Target, a NIPSNAP domain-containing protein from Thermobacillus: MFICFAEYRIAEENRERYLELMARLRPSYPMVYLYEGTDQPGLFVEVWEAGTREEAERLRAMRLAPDSPWNPVNRLASGTVRMWMFHSV

Starting binder, a nanobody numbered sequentially along the chain shown: QVQLQESGGGLVQAGGSLRLSCTASGRTYTLLAMGWFRQAPGKDREFVAAIALYSPRSDNAGSVKGRFTISRDNAKNTVYLQMNSLKPEDTAVYYCAAQYGLRLRSEEEYKYWGQGTQVTVSS

Folding the sequences together gives this model.
């Protein structure tokens, strides 16, 4: 199993807009899991599950592409959204 | 930024078979799914089949299940629709489409469309 992982902050004034945007996006991406820091309000984590390395690479490429449907998320986040790949051990 | 080219349409007798191909070019590496829709004269365009490009997910409309098979060849950026046991009601223009997500049945999620290829099934 592989995952793609992204972590970023959403300012409180953007929280409602961010959650509405994620509700519209996530049905098209059933492999995405979204978390907020239990003790860190406003810190969000995306976990993207993939069955193969090739799938994980393509998900990461799509998520970070200049014309990605996810670019509105990037504009709400503080700083640059980066994404890292991991595999199960 | 993505162009789709269909091929393989034509005239075929009822009970016959046909294979459609769709080749993607341009910025294809971010596409996650491709599929086929069809439109008969005087009818709305309808979902036929779709496949995820990098996972083992696929879906077929109920009306073609068991008769049509979607497959892919990622080295060629091509998806195929094998159509068996064709019926006159399968007559339509078949459109290839591609998207950045995995809502395979949702026509509104497909951003890129081919020009269509005619399939005519005679009695």
């Amino acid at each position: 199993m592989f995952i793609c992982f992204a972590e970023y902050r959403i300012a409180e004034e953007n929280r409602e807009r961010y959650l509405e945007l994620m509700a519209r996006l996530r049905p098209s991406y059933p492999m995405v899991y979204l978390y907020e820091g239990t003790d860190q309000p406003g810190l969000f984590v995306e976990v993207w599950e993939a069955g193969t390395r090739e799938e994980a690479e393509r998900l990461r490429a799509m998520r970070l592409a200049p014309d990605s449907p996810w670019n509105p998320v990037n504009r709400l986040a503080s700083g640059t959204v980066r994404m890292w790949m991991f595999h199960s051990v | 930024q993505v162009q789709l080219q269909e091929s393989g349409g034509g005239l075929v007798q009822a009970g016959g078979s046909l294979r459609l191909s769709c080749t993607a070019s341009g910025r294809t590496y971010t596409l996650l799914a491709m599929g086929w829709f069809r439109q008969a004269p005087g009818k709305d365009r309808e979902f036929v089949a779709a496949i995820a490009l990098y996972s083992p997910r696929s879906d077929n409309a109920g009306s073609v299940k068991g008769r049509f098979t979607i497959s892919r060849d990622n080295a060629k950026n091509t998806v195929y629709l094998q159509m068996n046991s064709l019926k006159p009601e399968d007559t339509a223009v078949y459109y290839c489409a591609a998207q950045y997500g995995l809502r395979l049945r949702s026509e509104e999620e497909y951003k890129y469309w081919g020009q269509g290829t005619q399939v005519t099934v005679s009695s």

The structures here, and every verdict on binding, come out of a computer model; none has been measured at the bench.

## G101W

How would G101W change the binder's engagement with the target? It is predicted to weaken it, by a large margin. Gly101 sits in CDR3, where it only grazes the target's Ser28 and Tyr29. With Trp101, the model no longer places this part of the binder confidently. A likely reason is size: glycine has no side chain, and tryptophan has the bulkiest of all. The starting design remains the incumbent.

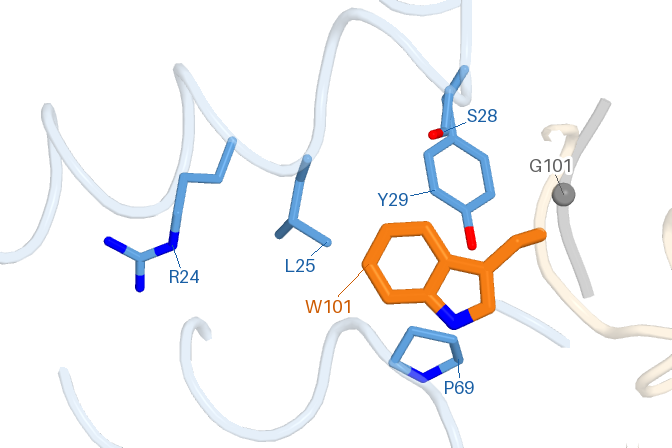
G101W, with the old side chain in gray, the new one in orange and the target's Arg24, Leu25, Ser28, Tyr29 and Pro69 in blue. These views use one predicted model apiece and draw its polar contacts as dashes; the discussion ignores those that don't recur across predictions.

## Y29D

What does Y29D do to the strength of the complex? The model expects it to strengthen. The binder's Tyr29, in CDR1, lies against the target's Arg58 and Ala61, and its backbone hydrogen-bonds to Arg58. Asp29 gives up that bond and makes only slight contact with the same pair. Elsewhere, the binder's Tyr100 now packs against the target's Asp67, and Tyr112 hydrogen-bonds to it. Aspartate's negative charge may suit the neighborhood of positive Arg58, though no salt bridge appears. Y29D is carried forward in the new incumbent.

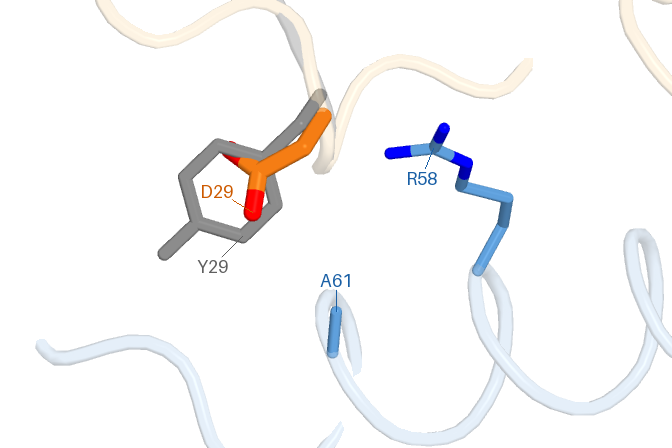
Y29D beside the target's Arg58 and Ala61.

## G101W, with Asp29 in place

Suppose G101W were introduced into the binder now. What would happen to its binding? It would probably weaken, again by a large predicted margin. Gly101 still only brushes the target's Ser28 and Tyr29, and Trp101 again leaves the model without a placement it trusts. The change at position 29 has not made this spot any more tolerant, which fits the idea that tryptophan is simply too large here. The incumbent stays.

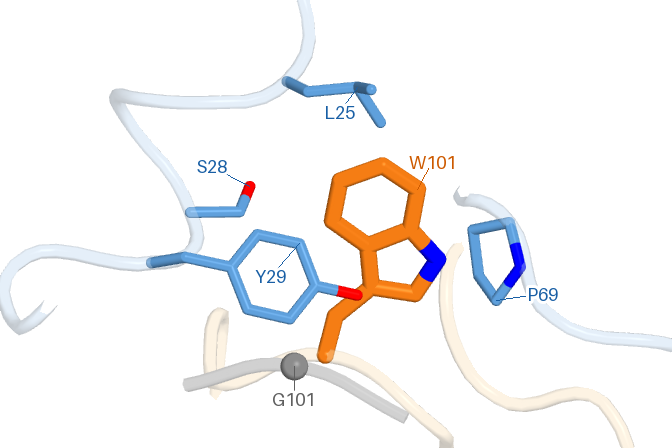
G101W on the Asp29 background, with the target's Leu25, Ser28, Tyr29 and Pro69.

## Y54L

Give me a call on Y54L: keep, cut, or indifferent? Cut; binding is predicted to worsen. Tyr54, in CDR2, packs against the target's Glu54, Glu55 and Arg58. Leu54 keeps Glu55 and Arg58 but loses Glu54, and the binder's Leu32 lets go of Met62. The mutant does gain backbone hydrogen bonds from the binder's Thr28 and Leu31 to Arg58, evidently not enough to compensate. Leucine is purely greasy, probably a poor match for such charged surroundings. Tyr54 stays in the incumbent.

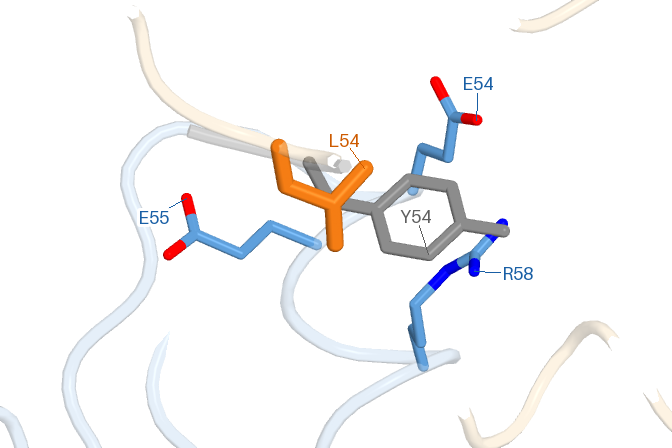
Y54L facing the target's Glu54, Glu55 and Arg58.

## Y54G + R103N

Rate Y54G + R103N as positive, negative, or null for affinity. Positive, most likely, according to the model. Gly54 barely meets the target's Thr52, Glu55 and Arg58, where Tyr54 had packed firmly. In CDR3, Arg103 packs on Pro27 and Ser28; Asn103 keeps only Ser28. Meanwhile the binder's Thr28 and Leu31 form backbone hydrogen bonds to Arg58, and Leu53 packs on it. Removing Tyr54's bulk may let these neighbors settle around Arg58. Still, the Y54L mutant gained the same backbone bonds and came out worse, so they cannot be the whole story. The two changes arrive together, and neither can be credited alone. Both are carried forward.

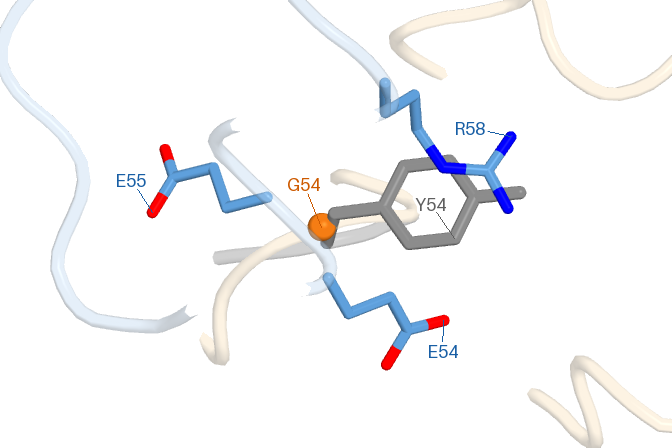
Y54G near the target's Glu54, Glu55 and Arg58.

## T30W

Indicate whether T30W raises, lowers, or preserves binding to the target. It lowers it, with a large predicted loss. Thr30, in CDR1, nestles against the target's Ala61, Met62 and Ala65. Trp30 holds on to both alanines but trades Met62 for Pro66. The side chain still finds partners, so missing contact is not the obvious problem; tryptophan is probably too big for a place that threonine fills neatly. The incumbent is unchanged.

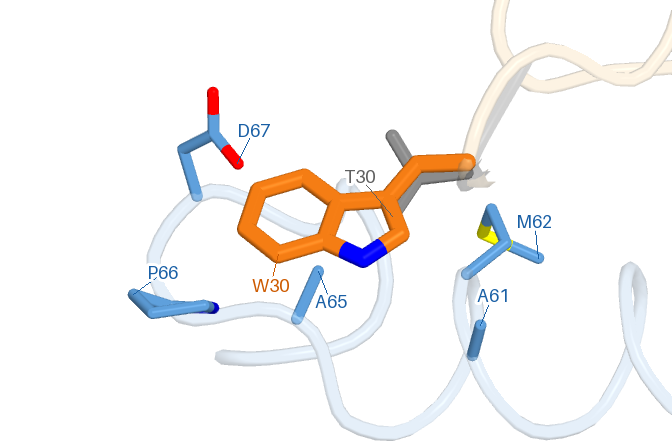
T30W with the target's Ala61, Met62, Ala65, Pro66 and Asp67.

## S55G + Y100E

How would S55G + Y100E change the binder's engagement with the target? The model has it weakening severely. Ser55, in CDR2, only skims the target's Glu55. Tyr100, in CDR3, does far more: its backbone hydrogen-bonds to the target's Tyr29, it packs on Met62, Asp67 and Pro69, and it hydrogen-bonds to Asp67. In the mutant, neither position is placed with confidence. Glu100 would bring a negative charge up to negative Asp67, a plausible source of trouble, but the paired changes leave the blame unproven. Neither is kept.

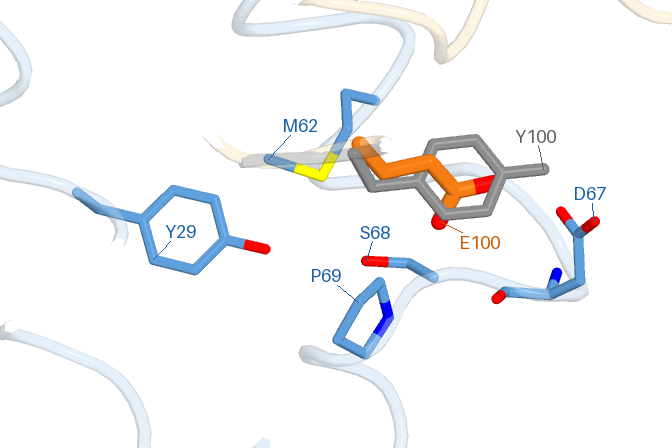
Y100E laid onto the earlier design's pose, with the target's Tyr29, Met62, Asp67, Ser68 and Pro69.

## T28Y

What does T28Y do to the strength of the complex? It is predicted to strengthen it. Residue 28 of the binder, in CDR1, hydrogen-bonds to the target's Arg58 through its backbone both before and after. Around it, contacts reshuffle. Backbone bonds appear from Gln1 to Asp67 and from Leu53 to Arg58, and Tyr100 packs on Ser68. In exchange, Thr30 leaves Met62, Leu32 leaves the target's Tyr29, and Tyr100 loses its hydrogen bond to Asp67. No contact of the new side chain itself is listed, so the gain is not fully explained. T28Y joins the incumbent.

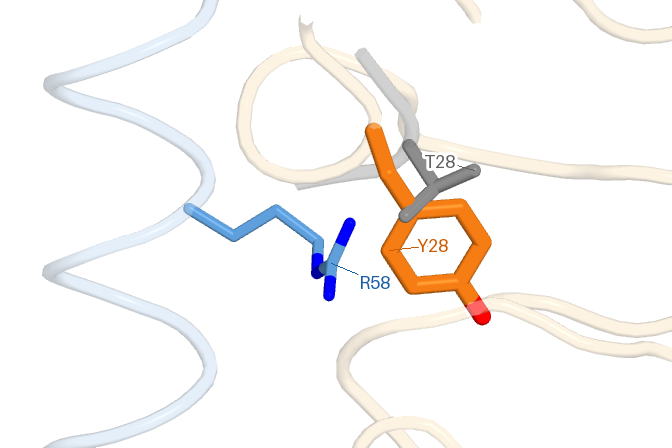
T28Y beside the target's Arg58.

## Y100F

Suppose Y100F were introduced into the binder. What would happen to its binding? Probably little change at all, the model suggests. Phe100 keeps everything Tyr100 has: the backbone hydrogen bond to the target's Tyr29 and the packing on Met62, Asp67, Ser68 and Pro69. The two side chains differ only by a hydroxyl, and in this incumbent that hydroxyl has no listed hydrogen bond to lose, which probably explains the tie. Tyr100 stays.

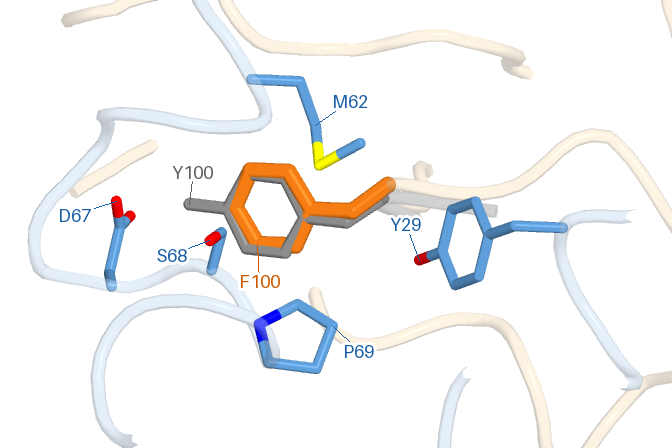
Y100F with the target's Tyr29, Met62, Asp67, Ser68 and Pro69.

## L32V

Give me a call on L32V: keep, cut, or indifferent? Cut; the prediction is for worse binding. Leu32, in CDR1, packs on the target's Arg58, Leu59 and Met62, while Val32 reaches only Met62. The binder's Leu53 also loses its backbone hydrogen bond to Arg58. Some contacts appear in return: Thr30 on Met62, Leu102 on Met31, and a hydrogen bond from Glu109 to Ser28. Valine is smaller than leucine and probably covers too little greasy surface. Leu32 remains in the incumbent.

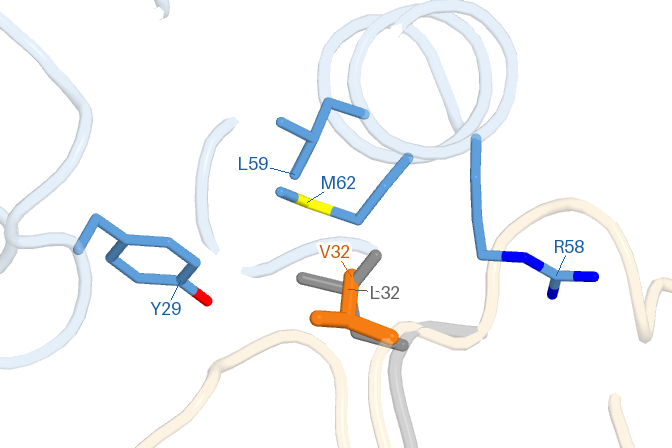
L32V with the target's Tyr29, Arg58, Leu59 and Met62.

## L53W

Rate L53W as positive, negative, or null for affinity. Negative, most likely, and heavily so in the model. Leu53, in CDR2, packs on the target's Arg58 and hydrogen-bonds to it through its backbone; Trp53 keeps only the packing. Farther off, Gln1 loses its backbone bond to Asp67, Asn74 its hydrogen bond to Glu54, and Tyr100 its packing on Ser68. New packing by Arg27 on Pro66, Thr30 on Met62 and Leu32 on the target's Tyr29 does not rescue the mutant. Tryptophan's extra bulk probably disturbs the fit. The incumbent holds.

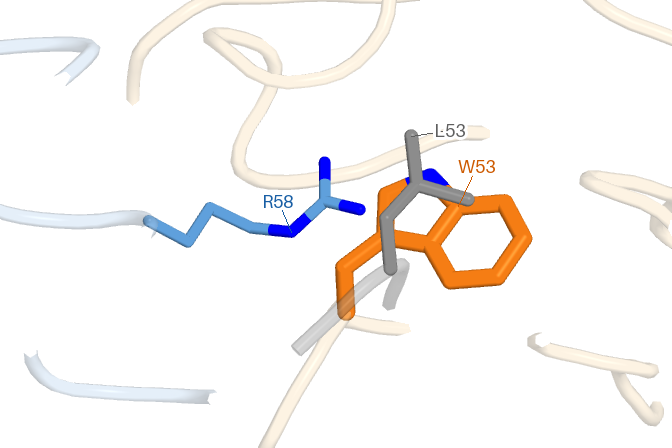
L53W against the target's Arg58.

## G54H

Indicate whether G54H raises, lowers, or preserves binding to the target. It lowers it, by a wide predicted margin. Gly54 hardly touches the target, whereas His54 packs on Glu55, Arg58 and Leu59. Leu102 also gains a backbone-to-backbone hydrogen bond with Ser28 and packing on Pro30, and Leu32 meets the target's Tyr29. Against that, Asn74 loses its hydrogen bond to Glu54, and Tyr100 its packing on Ser68. More local contact does not mean a better complex; a side chain of this size may cost more than it brings. Gly54 stays.

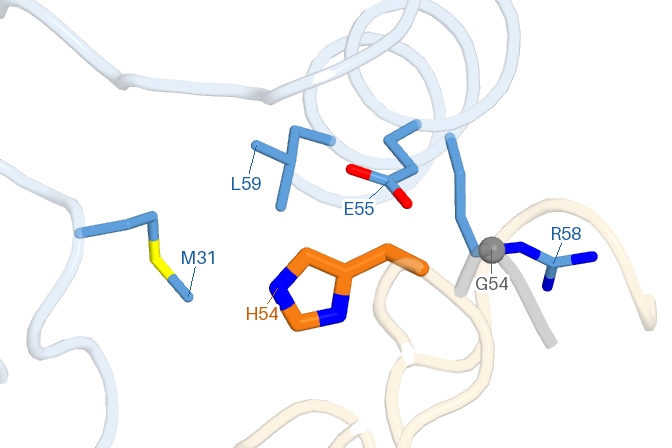
G54H with the target's Met31, Glu55, Arg58 and Leu59.

## G54R

How would G54R change the binder's engagement with the target? It is expected to weaken it greatly. The target's Glu54 and Glu55 might seem to invite a positive charge, yet the model finds no placement for Arg54 that it can stand behind. Arginine is long, and it would also bring its charge near the target's own positive Arg58; either could be the obstacle. The incumbent keeps Gly54.

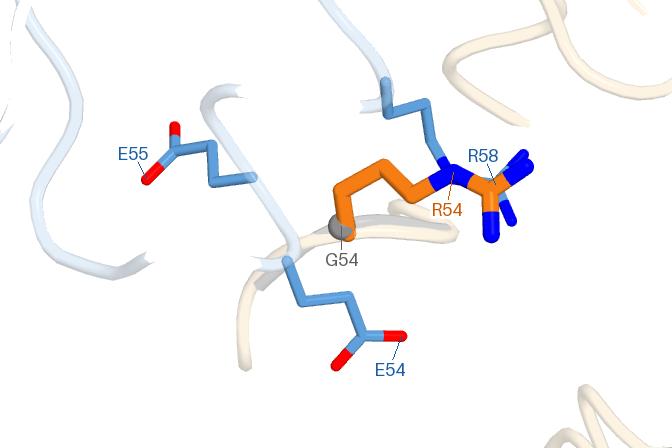
G54R laid onto the earlier design's pose, with the target's Glu54, Glu55 and Arg58.

## Y100F + Y112L

What does Y100F + Y112L do to the strength of the complex? It weakens it badly, by prediction. Phe100 again preserves Tyr100's contacts, and Y100F alone is neutral on this same incumbent, so suspicion falls on Y112L, by itself or in combination. Tyr112, in CDR3, lightly touches the target's Asp67; Leu112 has no lasting contact. Bonds to Asp67 from Gln1's backbone and Lys111's side chain vanish too, while Thr30 gains Met62 and Glu109 a hydrogen bond to Ser28. Greasy leucine is probably a poor neighbor for charged Asp67. Neither change is adopted.

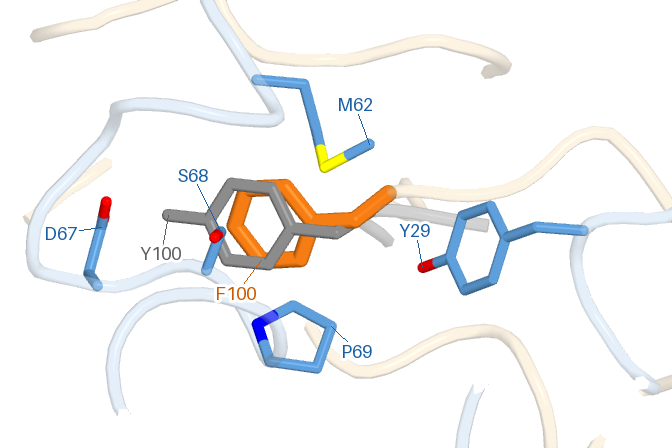
Y100F, from the mutant that also carries Y112L, with the target's Tyr29, Met62, Asp67, Ser68 and Pro69.

## T30M

Suppose T30M were introduced into the binder. What would happen to its binding? It would probably weaken, and the predicted drop is large. Met30 packs on the target's Ala61 and Ala65 just as Thr30 does. Gln1's backbone bond to Asp67 is lost, but Tyr100 regains a hydrogen bond to Asp67, Leu32 packs on the target's Tyr29, and Leu102 packs on Met31. These contacts do not account for so steep a fall. Methionine's greater length may be part of it. Thr30 stays.

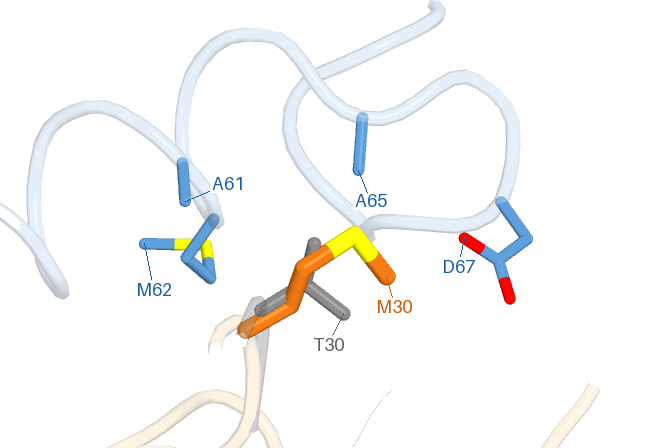
T30M with the target's Ala61, Met62, Ala65 and Asp67.

## L32P

Give me a call on L32P: keep, cut, or indifferent? Cut; binding is predicted to worsen sharply. Leu32's packing on the target's Arg58, Leu59 and Met62 has no dependable replacement, because the model cannot settle Pro32 at the interface. Proline is smaller than leucine and its ring stiffens the backbone, which probably suits this loop badly. The incumbent is untouched.

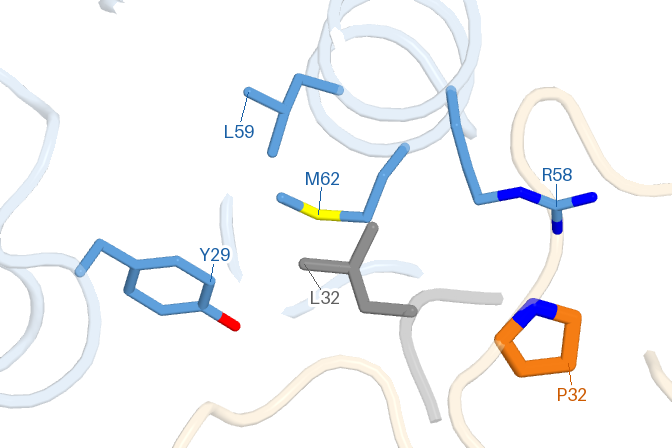
L32P laid onto the earlier design's pose, with the target's Tyr29, Arg58, Leu59 and Met62.

## L32D

Rate L32D as positive, negative, or null for affinity. Negative, most likely, with a large predicted loss. As with proline, no trustworthy placement emerges for Asp32. Positive Arg58 is close by, but so are greasy Leu59 and Met62, and a charged side chain is probably a poor substitute for leucine against them. Leu32 stays.

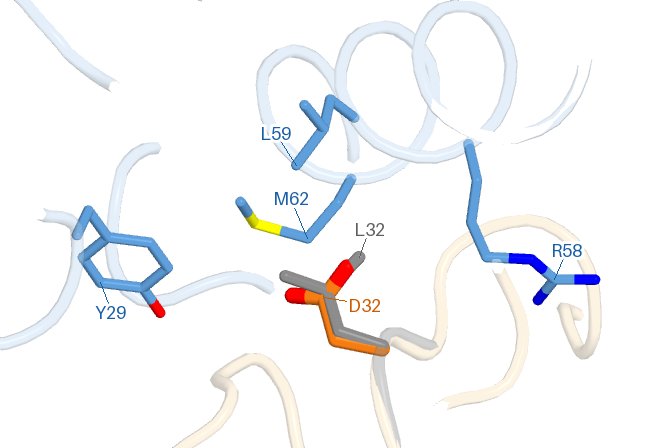
L32D laid onto the earlier design's pose, with the target's Tyr29, Arg58, Leu59 and Met62.

## The overall best

The best design is the incumbent carrying Y29D, Y54G + R103N and T28Y, predicted to bind far better than the starting nanobody: QVQLQESGGGLVQAGGSLRLSCTASGRYDTLLAMGWFRQAPGKDREFVAAIALGSPRSDNAGSVKGRFTISRDNAKNTVYLQMNSLKPEDTAVYYCAAQYGLNLRSEEEYKYWGQGTQVTVSS

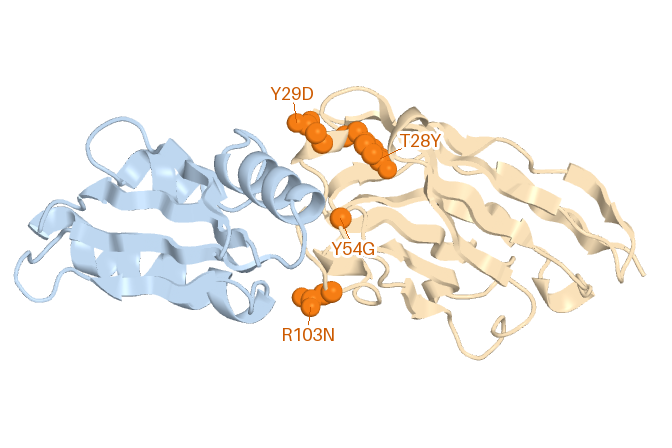
The whole final complex, target in pale blue and binder in pale orange, with the side chains that differ from the start as orange spheres.

## What this target wants from a binder

The predictions favor a binder that gathers around the target's Arg58 and Asp67. In the final design, the backbones of Tyr28, Leu31 and Leu53 hydrogen-bond to Arg58, while Gln1's backbone and Lys111's side chain do the same to Asp67.

Position 32 calls for leucine: valine is too small, and proline and aspartate fare worse still. Position 30 favors compact threonine over tryptophan or methionine, and position 53 favors leucine over tryptophan. Position 100 accepts tyrosine or phenylalanine; glutamate looks risky, though it was tried only alongside S55G. Tyr112 seems worth keeping, with similar caution.

Gly101 should stay bare. At position 54, glycine beats histidine and arginine, but its advantage over tyrosine came together with R103N and remains unseparated. Bulk is not always bad, since tyrosine helps at position 28, and aspartate helps at position 29.

Above all, avoid crowding the tight spots, and do not judge a change by the contacts it adds: several mutants gain some and are still predicted to bind worse.